Fitting an antibody to a mixed surface on L-rhamnose 1-epimerase

This site on L-rhamnose 1-epimerase posed a problem of mixed chemistry. Prolines, leucines and aromatic rings lay among arginines and glutamates, spread over helices and loops. Covering nonpolar surface generally favors binding, but taking water away from a charged group is costly unless a polar partner replaces it. A binder had to accommodate both kinds of residue.

Target sequence: MQRIAQVARLLPELREQYLALHSEVWPGVESTLRAAHIRNYSIFLHGDMLFAYYEYHGQDFAADLDTIKDDPETQRWWTFTDPCQVPWPDSATGSRWADLPEIWHLGDDPSPTAEES

Starting antibody Fv: VH: EVQLVQSGAEVKKPGESLKISCKGSGYTKTFIMIGWVRQMPGKGLEWMGLIFILHSDTEYSPSFQGQVTISADKSITTAYLQWSSLKASDTAMYYCARFAGLPILAMDSWGQGTLVTVSS VL: DIVMTQTPLSSPVTLGQPASISCRSSQSLQLSNGKNFLSWLQQRPGQPPRLLIYEASNRYSGVPDRFSGSGAGTDFTLKISRVEAEDVGVYYCMQDLVLPYTFGGGTKVEIK

Predicted structure:
Amino acid sequence: MQRIAQVARLLPELREQYLALHSEVWPGVESTLRAAHIRNYSIFLHGDMLFAYYEYHGQDFAADLDTIKDDPETQRWWTFTDPCQVPWPDSATGSRWADLPEIWHLGDDPSPTAEES
Amino acid sequence: EVQLVQSGAEVKKPGESLKISCKGSGYTKTFIMIGWVRQMPGKGLEWMGLIFILHSDTEYSPSFQGQVTISADKSITTAYLQWSSLKASDTAMYYCARFAGLPILAMDSWGQGTLVTVSS
Amino acid sequence: DIVMTQTPLSSPVTLGQPASISCRSSQSLQLSNGKNFLSWLQQRPGQPPRLLIYEASNRYSGVPDRFSGSGAGTDFTLKISRVEAEDVGVYYCMQDLVLPYTFGGGTKVEIK
């Protein structure tokens, strides 16, 4: 399982459209994400900052990302969401979403059956 | 009311360059995605490609990739279609069209067209 | 590329009579929620195209109710219940689900 955190900038001119789109995400987009083994996907907004977090539970992340890119419903969805999003300053070229390094993680509780130490 | 106003008709010779424009009005707060469509004389409509004006991302039909350049100037809400070297087979009517924002996800506004004539 | 096939190529119609135009796509245009990314455009003589129907069946603002769209998946129909003189022109179906977007070959409606 991999944890992914990303940031992008929301264009102020298109804020209302972006929020309206995400008030009812298309079911085929959601099912495509689930089929690609993506879980716990959230997008948060602060000012113009979009912060996304999700977890990947699959075996081959690159291959699963390609299946998302090939989905026609997801491609159509992106034609409406991509115009609203721009790369965060200093992000890598060609990506609207910049990956954020994980600097700390609190793991799960010890096994429920584990004895107290 | 959204309007798309295209530049005027052009008469050119093979080998010359050309840049035609599509200027929009009335959409400062909606997302702007402009498509270009070719109509050869007496023929149907052909999709050429699109541009997202606010960040200049483009998508081309495979048939037009490398044949034309689509660009934009967001400061004046204008999209452009450009040839570096015209051919006689480029003679056609060229339309721009806007994809509407929510709630209508379709091409709801069309420019008046720009007739390009290329002859020797 | 999704191939869009229109029939008939020409539809001469007596004023006041119905017209029906068929469009077929080489693959489904239907979203998982049942909506279809199929538009119908009208191009009157000497004019640019204009939107009539979006999402297969929704009339665009200002389009008369004699125009109706139906169908799903790969088979779509535009109907004009009573053709008027102003309806003369060429009608195109268009898919905007998958880039490159593609058009049908057009159907010329004319008064006989």

Every structure and every effect on binding described here was computed by a predictive model, and none was measured. Antibody residues carry HC for the heavy chain or LC for the light chain, and residues without a prefix belong to the target. Numbering runs sequentially along each chain and follows no antibody scheme.

In the starting model, CDR-H2 lay against Leu11, Leu14, Pro83 and Arg96, CDR-H3 reached Trp26 and Phe80, and the light chain gathered around Pro72, Glu73 and Arg76. A script chose mutations and applied them to the best antibody so far, called the working design.

The first design, HC A100S + LC L97R, was predicted to weaken binding greatly. HC Ala100 in CDR-H3 had only grazed Phe80, while LC Leu97 in CDR-L3 had rested against Pro72 and Arg76. The mutant could not be placed reliably, so its contacts were unknown. An arginine beside Arg76 may have caused charge repulsion, although the serine could also have contributed. The starting antibody remained the working design.

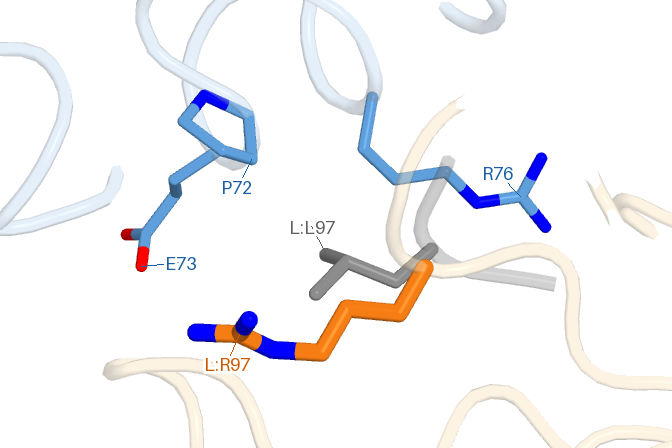
LC L97R is shown with the old side chain in gray, the new one in orange, and target Pro72, Glu73 and Arg76 in blue. Each close-up shows one of several predicted models, with close polar atoms joined by dashes; the discussion ignores those that don't recur across predictions.

With LC L31K + LC L97M, the antibody was far less likely to bind, by the model. LC Leu31 in CDR-L1 had lain against Trp26 and Glu73, and LC Leu97 against Pro72 and Arg76. Lysine might seem a natural partner for Glu73, but no dependable pose emerged to show such a pairing. Trading branched leucines for longer, more flexible side chains may have loosened the fit. Neither mutation was kept.

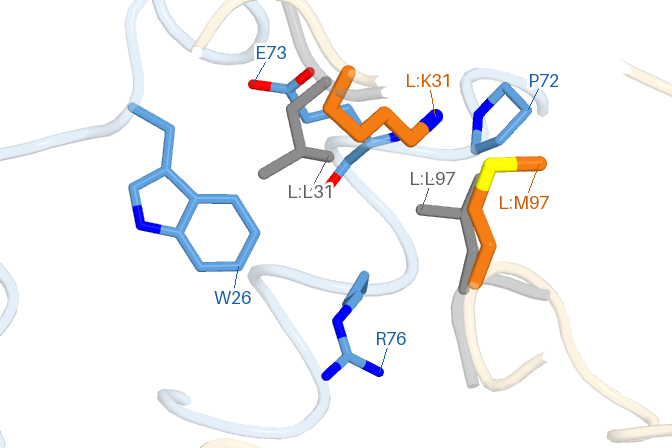
LC L31K + LC L97M is shown beside target Trp26, Pro72, Glu73 and Arg76.

LC S32A + LC Y101R was predicted to diminish binding sharply and was discarded. LC Ser32 in CDR-L1 had hydrogen-bonded to Glu73 and the backbone of Gly28, and LC Tyr101 in CDR-L3 to Arg76. Alanine lacks the serine hydroxyl, and arginine would put a positive charge where Arg76 had found a partner. Either could account for the loss, but the mutant's position was too uncertain to check.

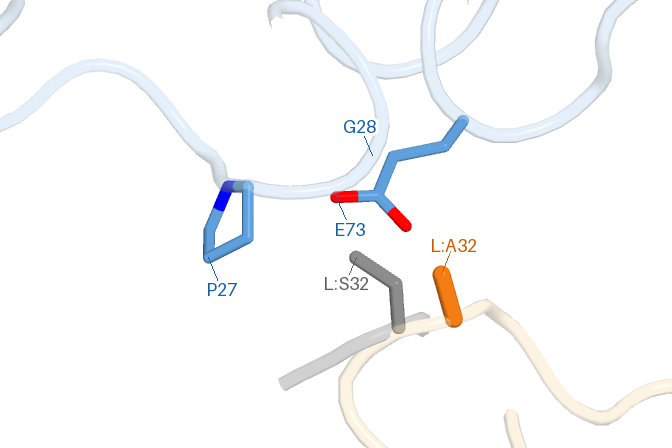
LC S32A is shown with target Pro27, Gly28 and Glu73.

HC K29E + LC F37Q was predicted to strengthen binding greatly, and it became the working design. In CDR-L1, LC Phe37 had leaned on Trp26 and Arg76. The glutamine still lay against Arg76 and also hydrogen-bonded to it, a sensible match because an amide oxygen can accept a bond from arginine. In CDR-H1, HC Lys29 had brushed Glu13 and Leu14, whereas the glutamate made no lasting contact.

Elsewhere, HC Thr30 gained a hydrogen bond to the Glu13 backbone, HC His55 met Leu11, and HC Leu105 settled against Arg76. In exchange, HC His55 lost its bond to Arg96, HC Leu102 left Ala20, and LC Leu31 left Trp26. The new partner for Arg76 offered an appealing explanation, but neither mutation was tested alone.

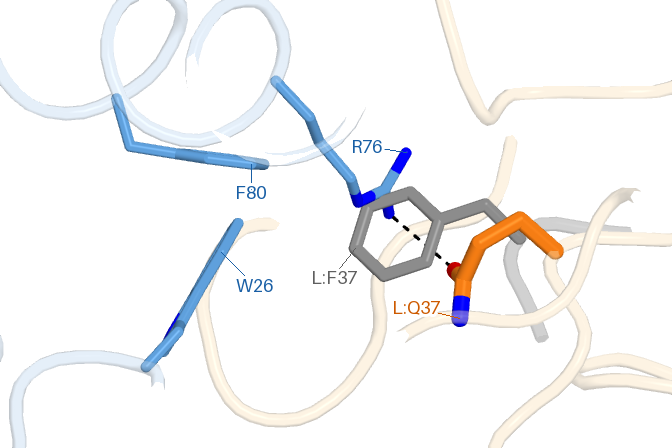
LC F37Q is shown with target Trp26, Arg76 and Phe80.

Next came HC L105W + LC Q37I, which was predicted to weaken binding. HC Leu105 in CDR-H3 had touched Arg76 and Phe80, and the larger tryptophan kept only Phe80. LC Ile37 stayed against Arg76, but its side chain could not hydrogen-bond. Although LC Leu97 gained contact with Arg76, the salt bridge from LC Asp96 to that arginine disappeared, as did the HC Thr30 bond to Glu13. Nonpolar contact seemed a poor substitute for polar partners around the charge, and the pair was dropped.

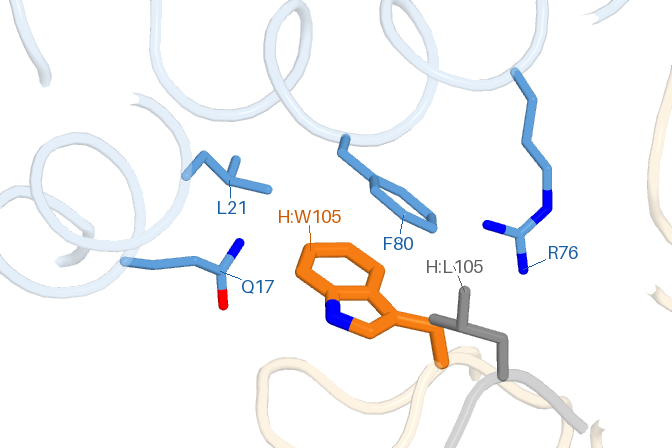
HC L105W is shown among target Gln17, Leu21, Arg76 and Phe80.

By the model, HC F99M + LC D96S made binding less likely. HC position 99 in CDR-H3 had no persistent target contact with either side chain. In CDR-L3, LC Ser96 preserved the backbone hydrogen bond to Arg76 but could not replace the aspartate's salt bridge. HC His55 gained a bond to the Pro83 backbone, while HC Thr30 lost its bond to Glu13. The missing negative charge was a plausible cause, though an indirect effect of the methionine remained possible. The working design stood.

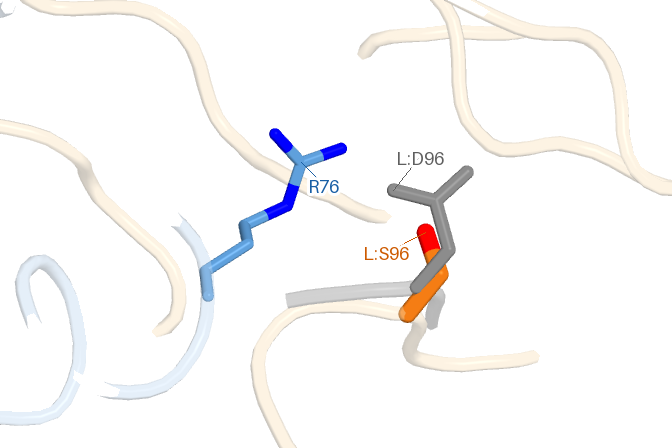
LC D96S is shown next to target Arg76.

HC L105G + LC L97F left predicted binding about the same. Glycine gave up the leucine's packing against Arg76 and Phe80, keeping only a faint touch on Arg76. LC Leu97 had only skimmed Pro72 and Arg76 in the working design, whereas phenylalanine pressed against both, reached Glu73 and made a backbone hydrogen bond to Arg76. HC His55 also bonded to the Gln85 backbone. Gains may have offset losses, or both mutations may have mattered little. The pair was not adopted.

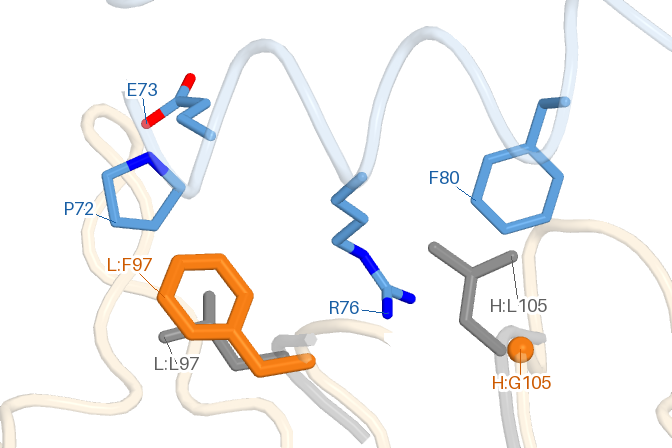
HC L105G + LC L97F is shown with target Pro72, Glu73, Arg76 and Phe80.

HC F31I + HC F52I was predicted to weaken binding severely and was set aside. HC Phe31 in CDR-H1 had spanned Leu14, Gln17, Phe80 and Pro83, and HC Phe52 in CDR-H2 had also rested on Pro83. The model found no trustworthy arrangement for the mutant. Flat aromatic faces often pack well against proline, so isoleucine may have supplied nonpolar character without the necessary shape or reach.

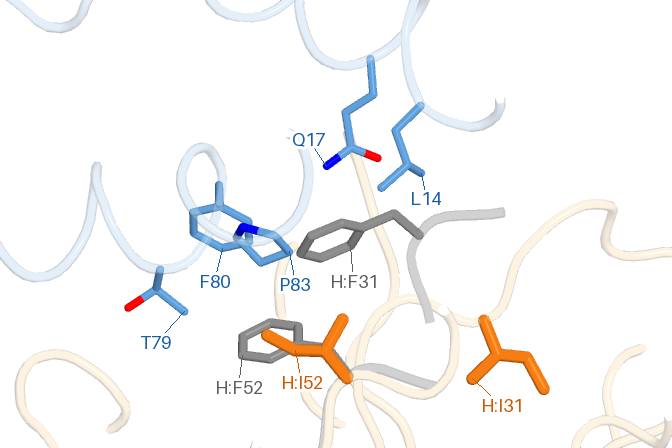
HC F31I + HC F52I is laid onto the earlier design's pose, with target Leu14, Gln17, Thr79, Phe80 and Pro83.

The design carrying HC F52V + HC L102G was much less likely to bind, according to the model. Valine still touched Pro83, glycine removed only a marginal CDR-H3 contact with Leu21, and HC His55 gained a bond to the Gln85 backbone. These modest changes did not explain so large a drop. Valine may have covered the proline less fully, or glycine may have made its loop too mobile. Neither was carried forward.

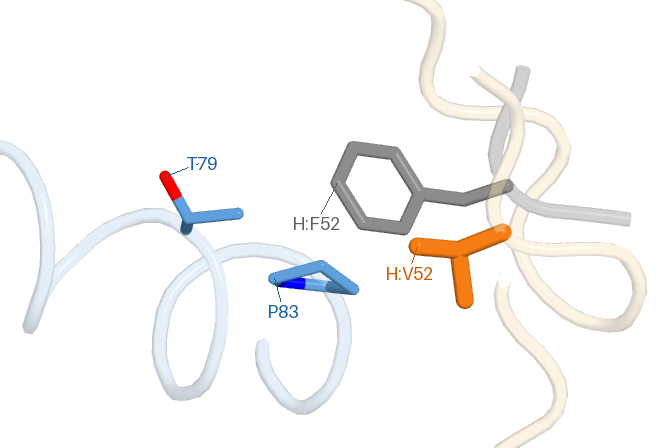
HC F52V is shown beside target Thr79 and Pro83.

HC F31S + LC S32I was predicted to diminish binding. The broad contact of HC Phe31 shrank to a glancing touch between serine and Gln17. LC Ile32 lay against Pro27, Gly28 and Glu73 and kept its backbone bond to Glu73, but the bonds from the serine hydroxyl were gone.

Around them, HC Leu102 regained Ala20, and HC Leu105 shifted its packing from Arg76 to Trp26 while bonding to Arg76 through its backbone. HC Thr30 lost Glu13, and HC His55 lost Leu11. The new contacts apparently could not make up for the missing ring and hydroxyl, and the working design was retained.

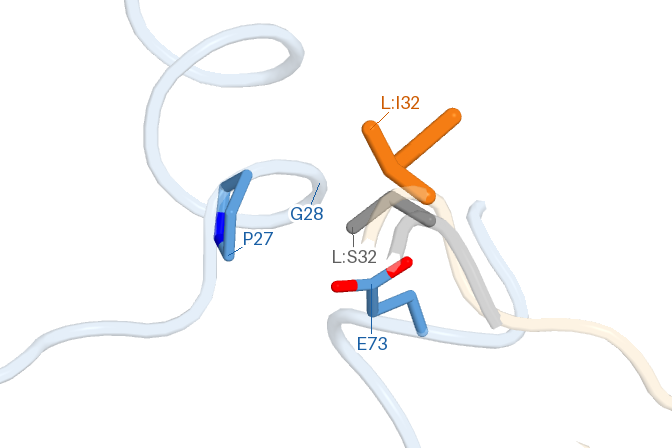
LC S32I is shown with target Pro27, Gly28 and Glu73.

Predicted binding was essentially unchanged by HC F99L + LC V98I. HC Leu99, like the phenylalanine before it, made no consistent target contact. In CDR-L3, LC Ile98 covered Pro72 and Gln75 just as valine had, suggesting room for an extra carbon but little reward for it. HC His55 picked up a bond to the Pro83 backbone with no evident net benefit. The mutations were not kept.

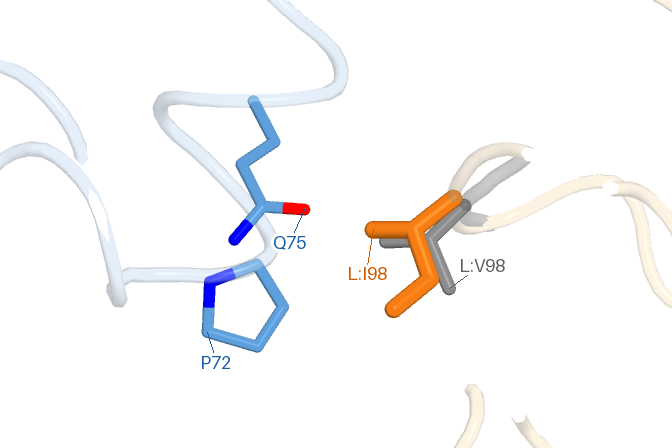
LC V98I is shown against target Pro72 and Gln75.

HC L54D + LC L31M made the antibody less likely to bind, by the model, and was discarded. HC Leu54 in CDR-H2 had lain against Glu13 and Leu14, and aspartate replaced that packing with a negative charge close to Glu13. LC Met31 kept the leucine's contact with Arg76 but exchanged Glu73 for Trp26. HC His55 traded Leu11 for a bond to Arg96 and HC Leu102 gained Ala20, while HC Phe31 lost Gln17 and HC Leu105 lost Arg76. Repulsion between the acids was a likely contributor, though its effect was not isolated.

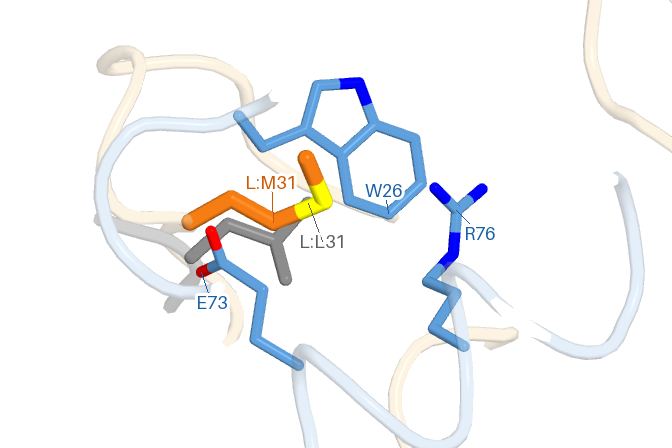
LC L31M is shown with target Trp26, Glu73 and Arg76.

HC H55Q + HC L105G was predicted to boost binding and became the working design. In CDR-H2, HC His55 had touched Leu11 and Val86. Glutamine kept Leu11, lay against Pro83 and hydrogen-bonded to that proline's backbone, a job suited to a flexible side chain ending in an amide. HC Gly105 again gave up the leucine's packing and only grazed Arg76.

The same glycine had brought no net gain alongside LC L97F, which hinted that the glutamine helped, without proving it. Histidine had also reached the Pro83 backbone in designs that did not improve, so that bond alone was probably not the whole explanation.

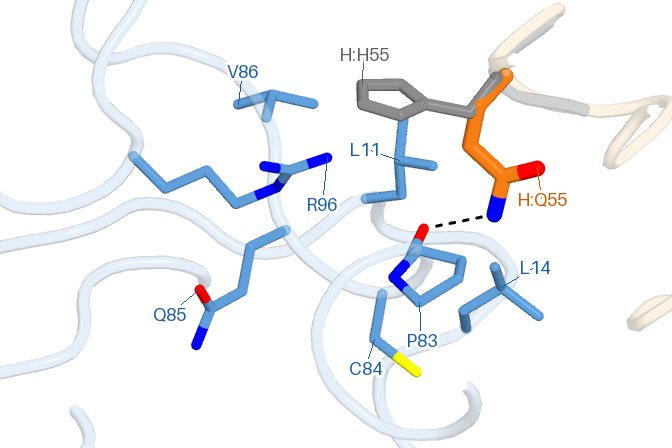
HC H55Q is shown among target Leu11, Leu14, Pro83, Cys84, Gln85, Val86 and Arg96.

HC M33L + HC F52L was predicted to weaken binding. HC Met33 in CDR-H1 had rested on Thr79, and its leucine replacement met Pro83 instead. HC Leu52 kept the phenylalanine's contact with Pro83 and added Asp82, while HC Phe99 reached Thr79. The contacts showed no obvious defect, although the result fitted a preference for an aromatic ring at HC position 52. The pair was dropped.

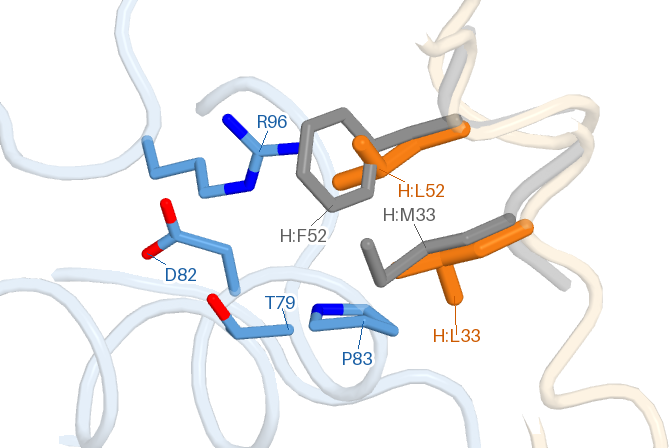
HC M33L + HC F52L is shown with the old binder laid onto the new pose, near target Thr79, Asp82, Pro83 and Arg96.

With HC M33L + HC D57E, the model again found binding less likely, and the working design stood. This time HC Leu33 lost Thr79 without finding another stable contact. In CDR-H2, HC Glu57 preserved the aspartate's salt bridge to Arg96. Both designs containing HC M33L had lost ground, suggesting that methionine's longer, unbranched chain suited the position, though the glutamate's extra length may also have carried a cost.

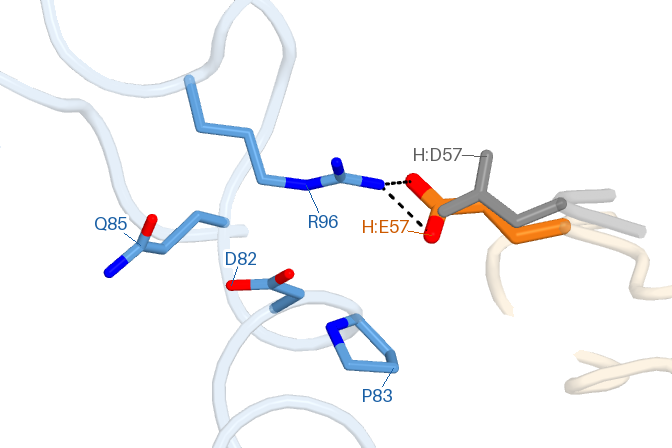
HC D57E is shown with target Asp82, Pro83, Gln85 and Arg96.

The best design overall carried HC K29E + HC H55Q + HC L105G + LC F37Q. By the model, it was far more likely to bind than the starting antibody, and its interface was predicted with moderate confidence.

Final antibody Fv: VH: EVQLVQSGAEVKKPGESLKISCKGSGYTETFIMIGWVRQMPGKGLEWMGLIFILQSDTEYSPSFQGQVTISADKSITTAYLQWSSLKASDTAMYYCARFAGLPIGAMDSWGQGTLVTVSS VL: DIVMTQTPLSSPVTLGQPASISCRSSQSLQLSNGKNQLSWLQQRPGQPPRLLIYEASNRYSGVPDRFSGSGAGTDFTLKISRVEAEDVGVYYCMQDLVLPYTFGGGTKVEIK

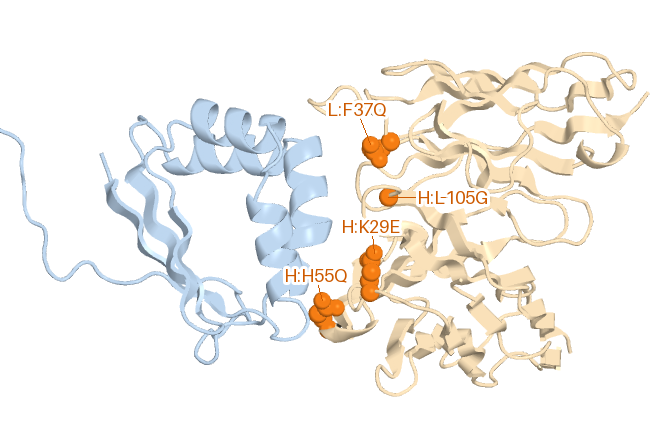
The whole final complex is shown with the target in pale blue, the binder in pale orange and the side chains that differ from the start as orange spheres.

On the light chain, the predictions favored polar partners for the target's charged helix residues. Arg76 was best served by an amide at LC position 37 and an aspartate at LC position 96, although the final model retained only that aspartate's backbone bond. A small hydroxyl side chain at LC position 32 suited Glu73 and the Gly28 backbone. Nonpolar residues at LC positions 31, 97 and 98 covered the helix from Pro72 to Arg76.

On the heavy chain, the predictions favored aromatic rings at HC positions 31 and 52 over the patch formed by Phe80 and Pro83, methionine at HC position 33 against Thr79, and leucine at HC position 54 against Glu13 and Leu14. Glutamine at HC position 55 met the Pro83 backbone, aspartate at HC position 57 paired with Arg96, and HC position 105 needed no bulk. Because mutations came in pairs, these preferences remained inferences. The predictions argued against placing positive charge near Arg76 or negative charge near Glu13, stripping polar partners from Glu73 or Arg76, and replacing the rings over Pro83 with smaller side chains.